# Design review of a minibinder against a Klebsiella pneumoniae DeoR family regulator

The starting design was a helical minibinder of 94 residues that sat, mainly through its first two helices, against a DeoR family transcriptional regulator from Klebsiella pneumoniae. All structures and outcomes here were computed, and none was tested experimentally.

Target sequence, possibly a single domain: MQSEEKQAIGALAASHIAKNSCIYLDAGTTTLALARAILDRNDLQVVTNDFEITQLLIDASQCGVIHTGGTLCRENRSCVGESAARTLRHLAIDTAFISASGWDSRGIFTPDENKVTVKETVSQVSARSILLCDSSKYNQVATFMALPLTRFTTIITDRHLSDAAASHIARHACEVLRAG

Starting binder: GSGILIELYDRVWEVRNRAREEDMPGMSPEQREALYDLRYDIKKKFQDGLERLYDAADARGADSPEEFAEVRRQAREIADDVIAEFRRELAKIL

Predicted starting complex, target first:
């Protein structure tokens, strides 16, 4: 289900995609909203571990698509683990769009350790990483911190993130954009 | 605006990519593997350095413009150091 917040985040994120670039779309509904916003592009190579994003781009776009493969995470309809990470290590990605189950001023969090390896690897092989995560996930933490905020040049969230929260996050020198 | 991290990540990325492009034709398989490991290690060192720097600033409660200007200066120094290390180690591979 795509909320108005996720649609706004996806639309703003699309404006950050350079012509003729390689991008990574992480698994998640916020990154799926970005995938919906780029269907008319014919100049992109998209890397993803998500099956729904893959099917959408195959069916409704002219984007090149590389799926990482890997161990199936059925709950998230995506692939995780070392196999997915190995595929990523051989790629050069211009911009990674990464999602999370929760985030705060320290970083992004997930309850699934197998997702950590993929997110760490994609951040290492990408020139820039951008966090796409709606404000309802702010201050939601989980067992594993996948990436510190210093791994992101930019965070795109929605207009419901408070001014105080946005100011607090800006101490980490990443740019915070509130879509909507 | 643009955060300092955009600038620094671009600098580290551009130096790594440019060196790789110049040296790819004619590198042996062993040299390519060494270069891949070097690129990976340098990015990781940069990321870890930034994480430690900002964690320390957060732990001491840094929140003034002067304190963040110093943190940004140190972040630039980390970028400079890893770029210099990359160039030195690349010369050993070639």
């Amino acid at each position: 289900m795509q909320s108005e917040e996720k649609q706004a985040i996806g639309a703003l994120a699309a404006s950050h995609i350079a012509k003729n670039s390689c991008i990574y779309l992480d698994a998640g509904t916020t990154t799926l909203a970005l995938a919906r916003a780029i269907l008319d592009r014919n100049d992109l190579q998209v890397v993803t571990n998500d099956f729904e994003i893959t099917q959408l781009l195959i069916d409704a776009s002219q984007c090149g698509v590389i799926h990482t493969g890997g161990t199936l995470c059925r709950e998230n309809r995506s692939c995780v683990g070392e196999s997915a990470a190995r595929t990523l290590r051989h790629l050069a990605i211009d911009t990674a769009f990464i999602s999370a189950s929760g985030w705060d001023s320290r970083g992004i969090f997930t309850p699934d350790e197998n997702k950590v390896t993929v997110k760490e690897t994609v951040s290492q092989v990408s020139a820039r990483s951008i966090l796409l995560c709606d404000s309802s996930k702010y201050n939601q933490v989980a067992t594993f911190m996948a990436l510190p905020l210093t791994r992101f040049t930019t965070i795109i969230t929605d207009r419901h993130l408070s001014d105080a929260a946005a100011s607090h996050i800006a101490r980490h020198a990443c740019e915070v954009l509130r879509a909507g | 605006g643009s955060g300092i991290l955009i600038e620094l990540y671009d600098r580290v990325w551009e130096v790594r990519n440019r060196a790789r492009e110049e040296d790819m034709p004619g590198m042996s398989p062993e040299q390519r593997e060494a270069l891949y490991d070097l690129r990976y290690d340098i990015k990781k060192k940069f990321q870890d350095g930034l994480e430690r720097l900002y964690d320390a600033a957060d732990a001491r409660g840094a929140d003034s413009p002067e304190e963040f200007a110093e943190v940004r200066r140190q972040a630039r120094e980390i970028a400079d150091d890893v770029i210099a290390e990359f160039r030195r180690e690349l010369a050993k591979i070639l």

On binder helix 1, Y9 hydrogen-bonded to the backbone of target T150, D10 formed a salt bridge with target R128, and W13 lay across target V125, S126 and A127. Helix 2 ran from Y36, at target R89, to Y54, at target H172, with K43 and Q47 bonding to target backbone between them. On helix 3, F68 rested against target R171. Each round mutated the baseline, meaning the best binder up to that point.

1. W13M with F68Q ranked lower than the starting design. The variant could not be placed reliably on the target. Methionine lacks the broad ring that covered target V125 to A127, and glutamine removed the aromatic surface beside target R171, so either loss could have been responsible.

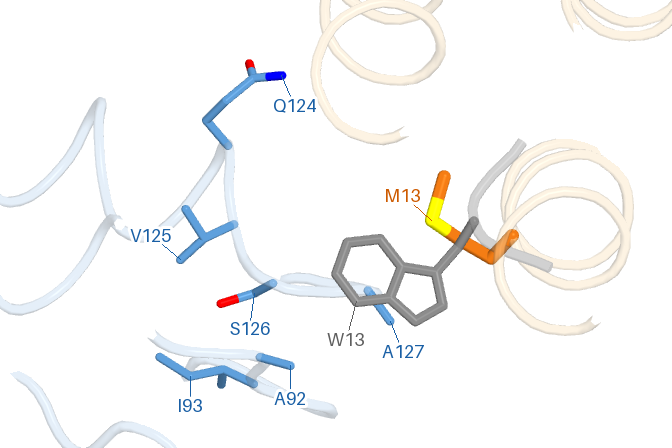
W13M beside target V125, S126 and A127, with the old side chain in gray, the new one in orange and target residues in blue. Dashes in these pictures mark polar contacts in a single prediction; a bond that most other predictions lack is treated as absent in the text.

2. G1E with F68Y left the ranking essentially unchanged, and neither was kept. G1 had only grazed target E175, and the glutamate found no lasting partner. Y68 leaned on target R171 as the phenylalanine had, suggesting that this site accepted an added hydroxyl.

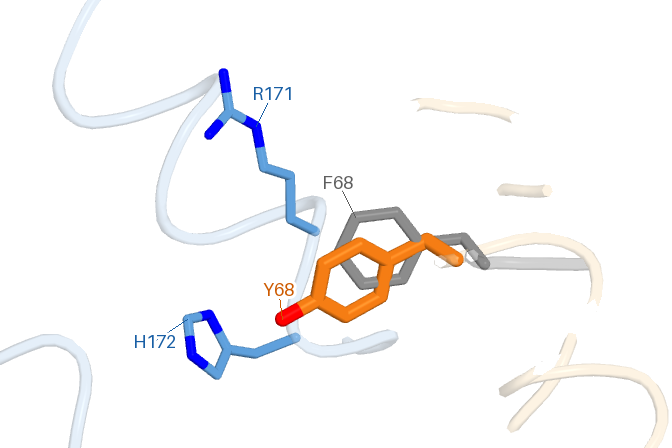
F68Y beside target R171 and H172.

3. With G1K and Y9M, the modelled interface deteriorated sharply. No dependable binding mode emerged. Methionine cannot reproduce the hydrogen bond from Y9 to the backbone of target T150, or set a ring against target T153. Since G1 had contributed so little contact, Y9M was the likelier cause.

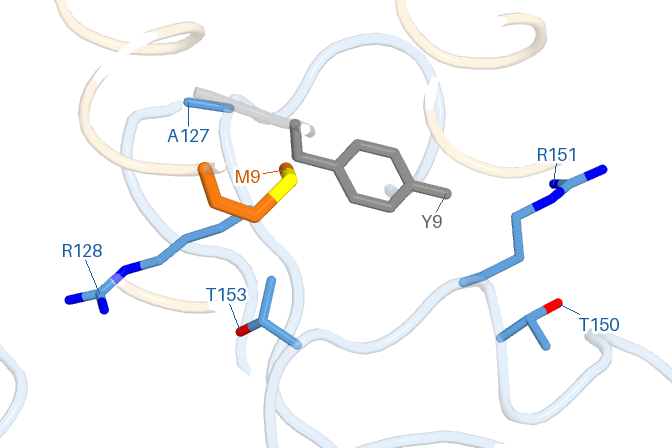
Y9M among target R128, T150 and T153.

4. K44E and Q47R together ranked far lower. K44 had merely brushed target Q124, whereas Q47 had bonded to the backbone of target S123 and lain against target R151. An arginine there may have been repelled by that target arginine, though the variant's position was too uncertain to tell.

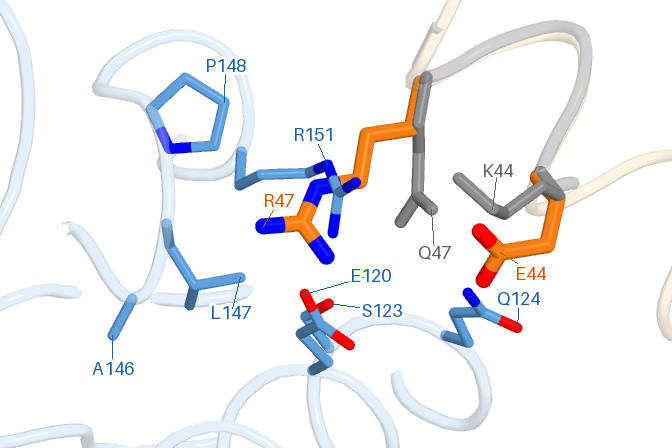
Q47R and K44E laid onto the baseline pose, near target S123, Q124 and R151.

5. With R16M and E51T, the modelled interface improved greatly, and this variant became the baseline. T51 kept the glutamate's contact with target P148 and added a hydrogen bond to target T150, so a short hydroxyl-bearing side chain appeared to suit the spot. Elsewhere, binder D37 gained a salt bridge with target R89. Position 16 had no consistent target contact before or after, which made E51T the more direct explanation, although an indirect effect of R16M remained possible.

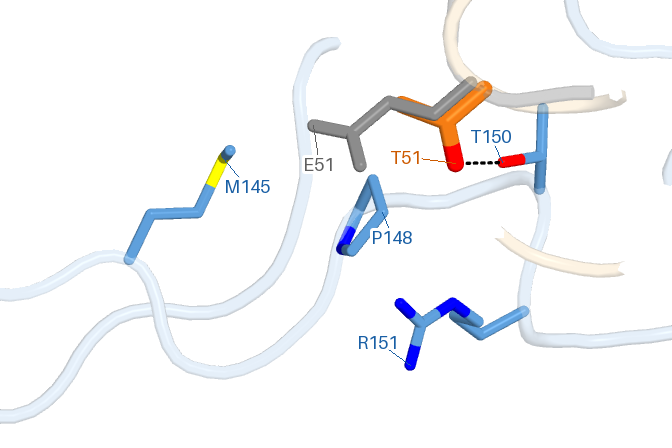
E51T beside target P148, T150 and R151.

6. Y9K with Y40L ranked far lower than the new baseline. Y40 had lain against target R89, Q124 and V125 and hydrogen-bonded to that glutamine, while Y9 had engaged target T150 and T153. Without these rings the binder had no clear placement, plausibly because neither lysine nor leucine offers a similar flat surface.

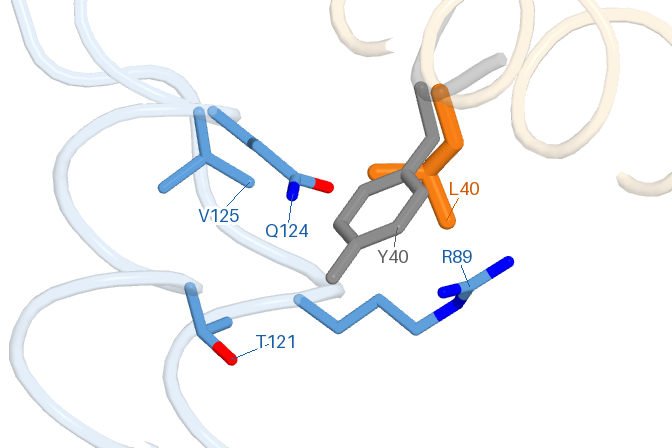
Y40L laid onto the baseline pose, near target R89, T121, Q124 and V125.

7. D10Q and Y54E made the modelled interface deteriorate severely. Glutamine removed the charge that paired with target R128, and glutamate put a charge where a ring had covered target T150, H172 and A173. Either could explain why the prediction failed to settle on a complex.

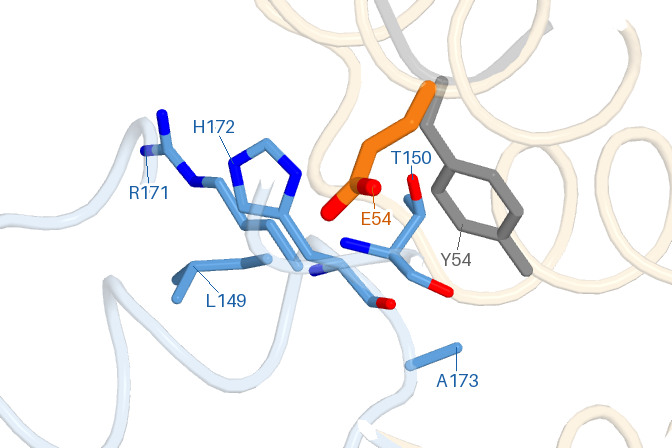
Y54E laid onto the baseline pose, near target T150, H172 and A173.

8. Y9D combined with Y54F ranked much lower. The new contacts could not be trusted. Phenylalanine preserved the ring at position 54, whereas aspartate was probably too short and too costly to bury against target T150 and T153. That pointed to Y9D, without clearing Y54F.

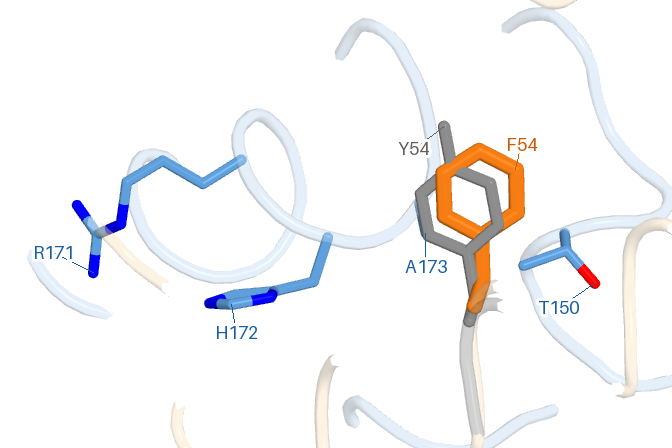
Y54F beside target T150, H172 and A173.

9. Q47L and T51E sent the design far lower in the ranking. Leucine could not make the hydrogen bonds from Q47 to target S123 and R151, and restoring glutamate removed the hydroxyl that had bonded to target T150. No reliable arrangement was predicted. The result agreed with round 5 in favoring threonine at 51, but did not separate the two mutations.

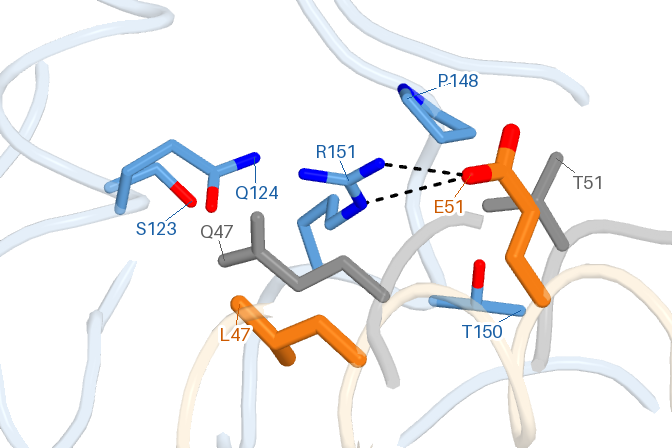
Q47L and T51E near target S123, P148, T150 and R151.

10. With K43Y and Q47L, the modelled interface deteriorated greatly. K43 had bonded to the backbone of target S123 and S126, so the pair changed both side chains that held target S123, and the binder's location became uncertain. A rigid tyrosine was probably a poor substitute for a flexible lysine reaching toward backbone carbonyls.

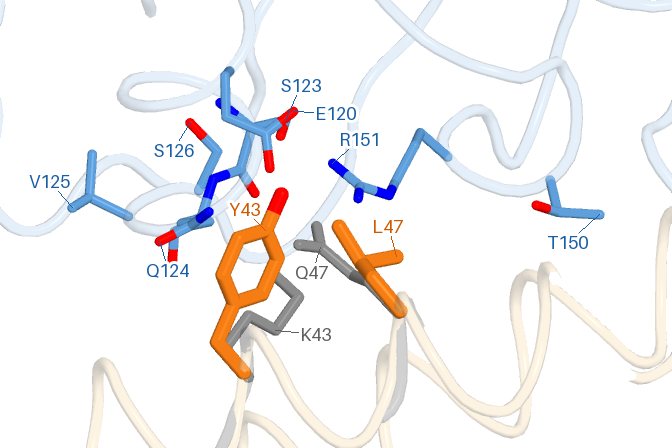
K43Y and Q47L laid onto the baseline pose, near target S123, Q124, S126 and R151.

11. L5K with D10T ranked far lower. L5 had nestled against target T150, A173 and C174, a largely nonpolar patch likely to disfavor lysine, and threonine could not keep the salt bridge with target R128. The variant yielded no convincing complex that might distinguish these effects.

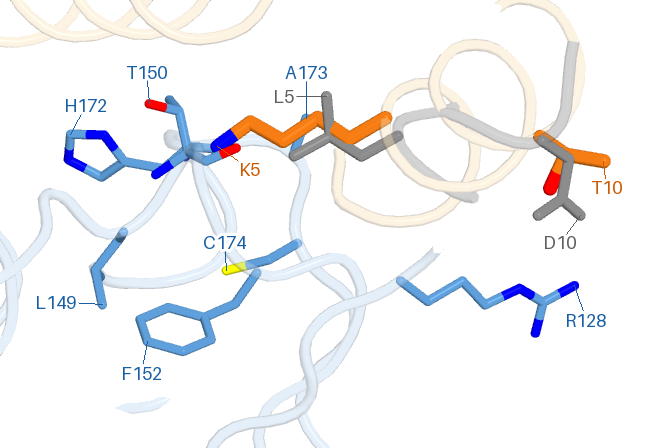
L5K and D10T laid onto the baseline pose, near target R128, T150, A173 and C174.

12. Y40F and K43E brought a large deterioration in the modelled interface. Phenylalanine lacked the hydroxyl for bonding to target Q124. Glutamate could not donate hydrogen bonds to the backbone of target S123 and S126, which seemed the more drastic change, but the binding mode was left unresolved.

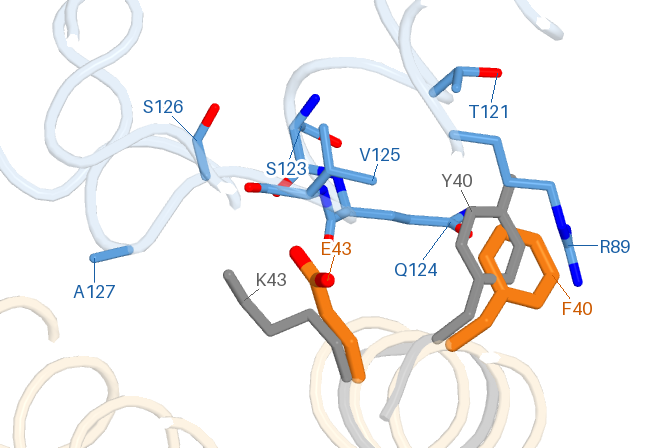
Y40F and K43E laid onto the baseline pose, near target R89, S123, Q124 and S126.

13. G1R with D10L ranked much lower. The binder found no definite seat on the target. G1 had been marginal beside target E175, so losing the charge opposite target R128 was the more plausible cause. This matched rounds 7 and 11, although D10 was not mutated alone in any of them.

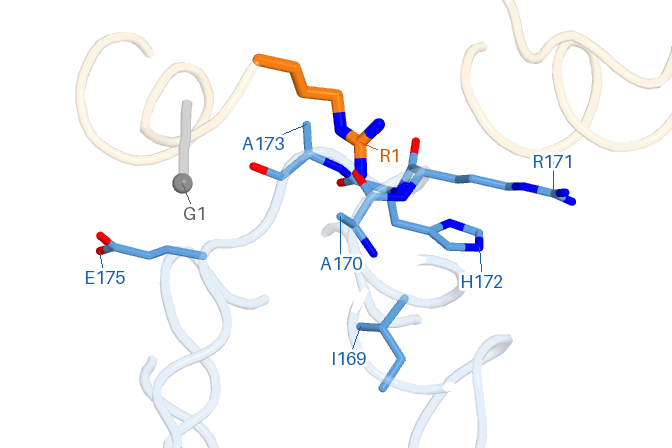
G1R laid onto the baseline pose, near target A173 and E175.

14. After K43R and Y54D, the modelled interface deteriorated steeply. Arginine kept the positive charge, but its wider tip may have fitted poorly at the backbone of target S123 and S126. Aspartate gave up the aromatic cover over target T150, H172 and A173. With no trustworthy placement, neither could be singled out.

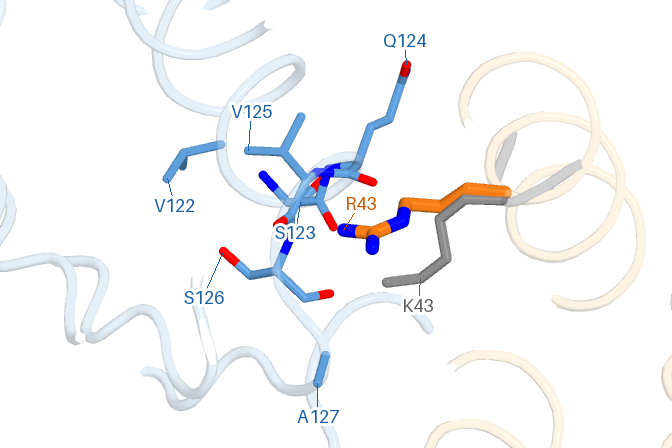
K43R laid onto the baseline pose, near target S123, Q124 and S126.

15. L5I and W13R ranked far lower together. The binder's orientation was ill defined. Isoleucine kept position 5 hydrophobic, though its branching suits a helix less well, while arginine replaced the ring that had spanned target A92 and V125 to A127. Read with round 1, this suggested that the patch preferred tryptophan.

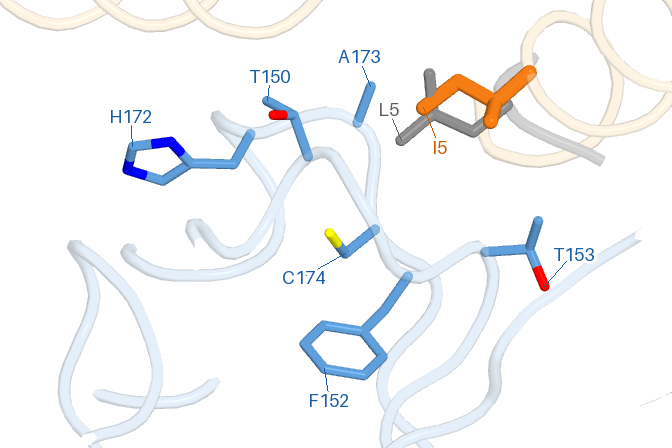
L5I beside target T150, A173 and C174.

16. Y9H and Q47L ranked higher together, and both entered the baseline. H9 kept a ring against target T153 but lost the bond to target T150. L47 traded its hydrogen bonds for packing against target S123, Q124 and R151. Elsewhere, binder R39 gained bonds to the backbone of target R89 and L91, and binder R20 reached target A92, while L5 left target T150 and K43 lost its bond to target S123. A small shift of the binder may have repaid these losses, and neither mutation could be credited alone. Q47L had also featured in rounds 9 and 10, so those declines probably reflected its partner mutations or the combinations.

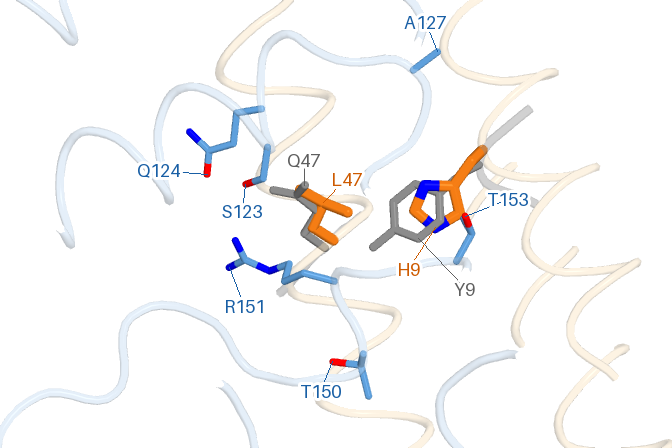
Q47L and Y9H near target S123, Q124, R151 and T153.

17. With L47F and D58E, the modelled interface deteriorated sharply, and the baseline stood. Phenylalanine may have been too bulky for the space leucine filled beside target S123, Q124 and R151. The longer glutamate could also have disturbed the contact between D58 and target H172. The predicted complex was too doubtful to decide.

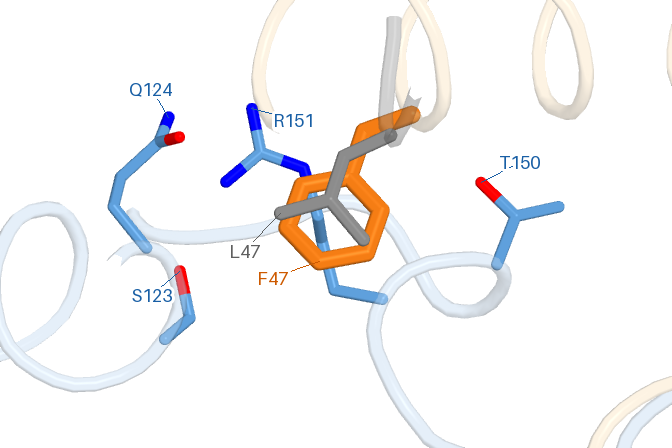
L47F beside target S123, Q124 and R151.

The best design came from round 16 and carried Y9H, R16M, Q47L and E51T. It ranked far higher than the start, and its interface was predicted with confidence.

Final binder: GSGILIELHDRVWEVMNRAREEDMPGMSPEQREALYDLRYDIKKKFLDGLTRLYDAADARGADSPEEFAEVRRQAREIADDVIAEFRRELAKIL

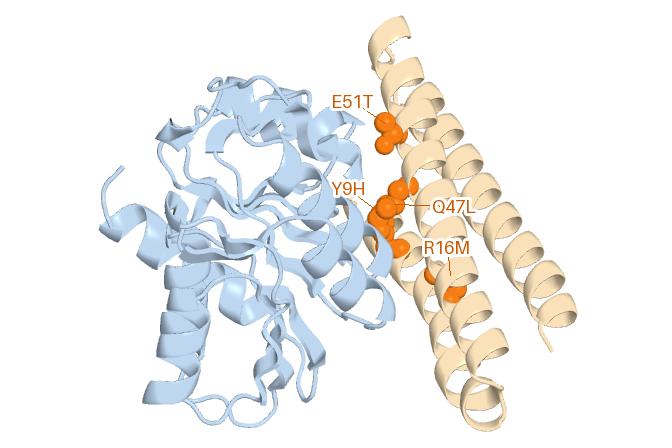
The final complex, with the target in pale blue, the binder in pale orange and side chains that differ from the start as orange spheres.

On binder helix 1, the predictions favored an acid at 10 facing target R128, tryptophan at 13 over target A92 and V125 to A127, a ring at 9 against target T153, and leucine at 5 beside target A173. On helix 2, they favored tyrosine at 40 bonding to target T121 and Q124, lysine at 43 reaching the backbone of target S126 and A127, threonine at 51 bonding to target T150, and tyrosine at 54 against target H172. Leucine at 47 was favored alongside H9, K43 and T51. Binder D37 and D48 added salt bridges with target R89 and R151, respectively, though neither was varied.

Because mutations came in pairs, these preferences remained inferences. The predictions argued against neutralizing binder position 10, replacing the lysine at 43, removing the rings at 9, 13, 40 or 54, putting a charge at 5, and placing a bulky or positive side chain at 47.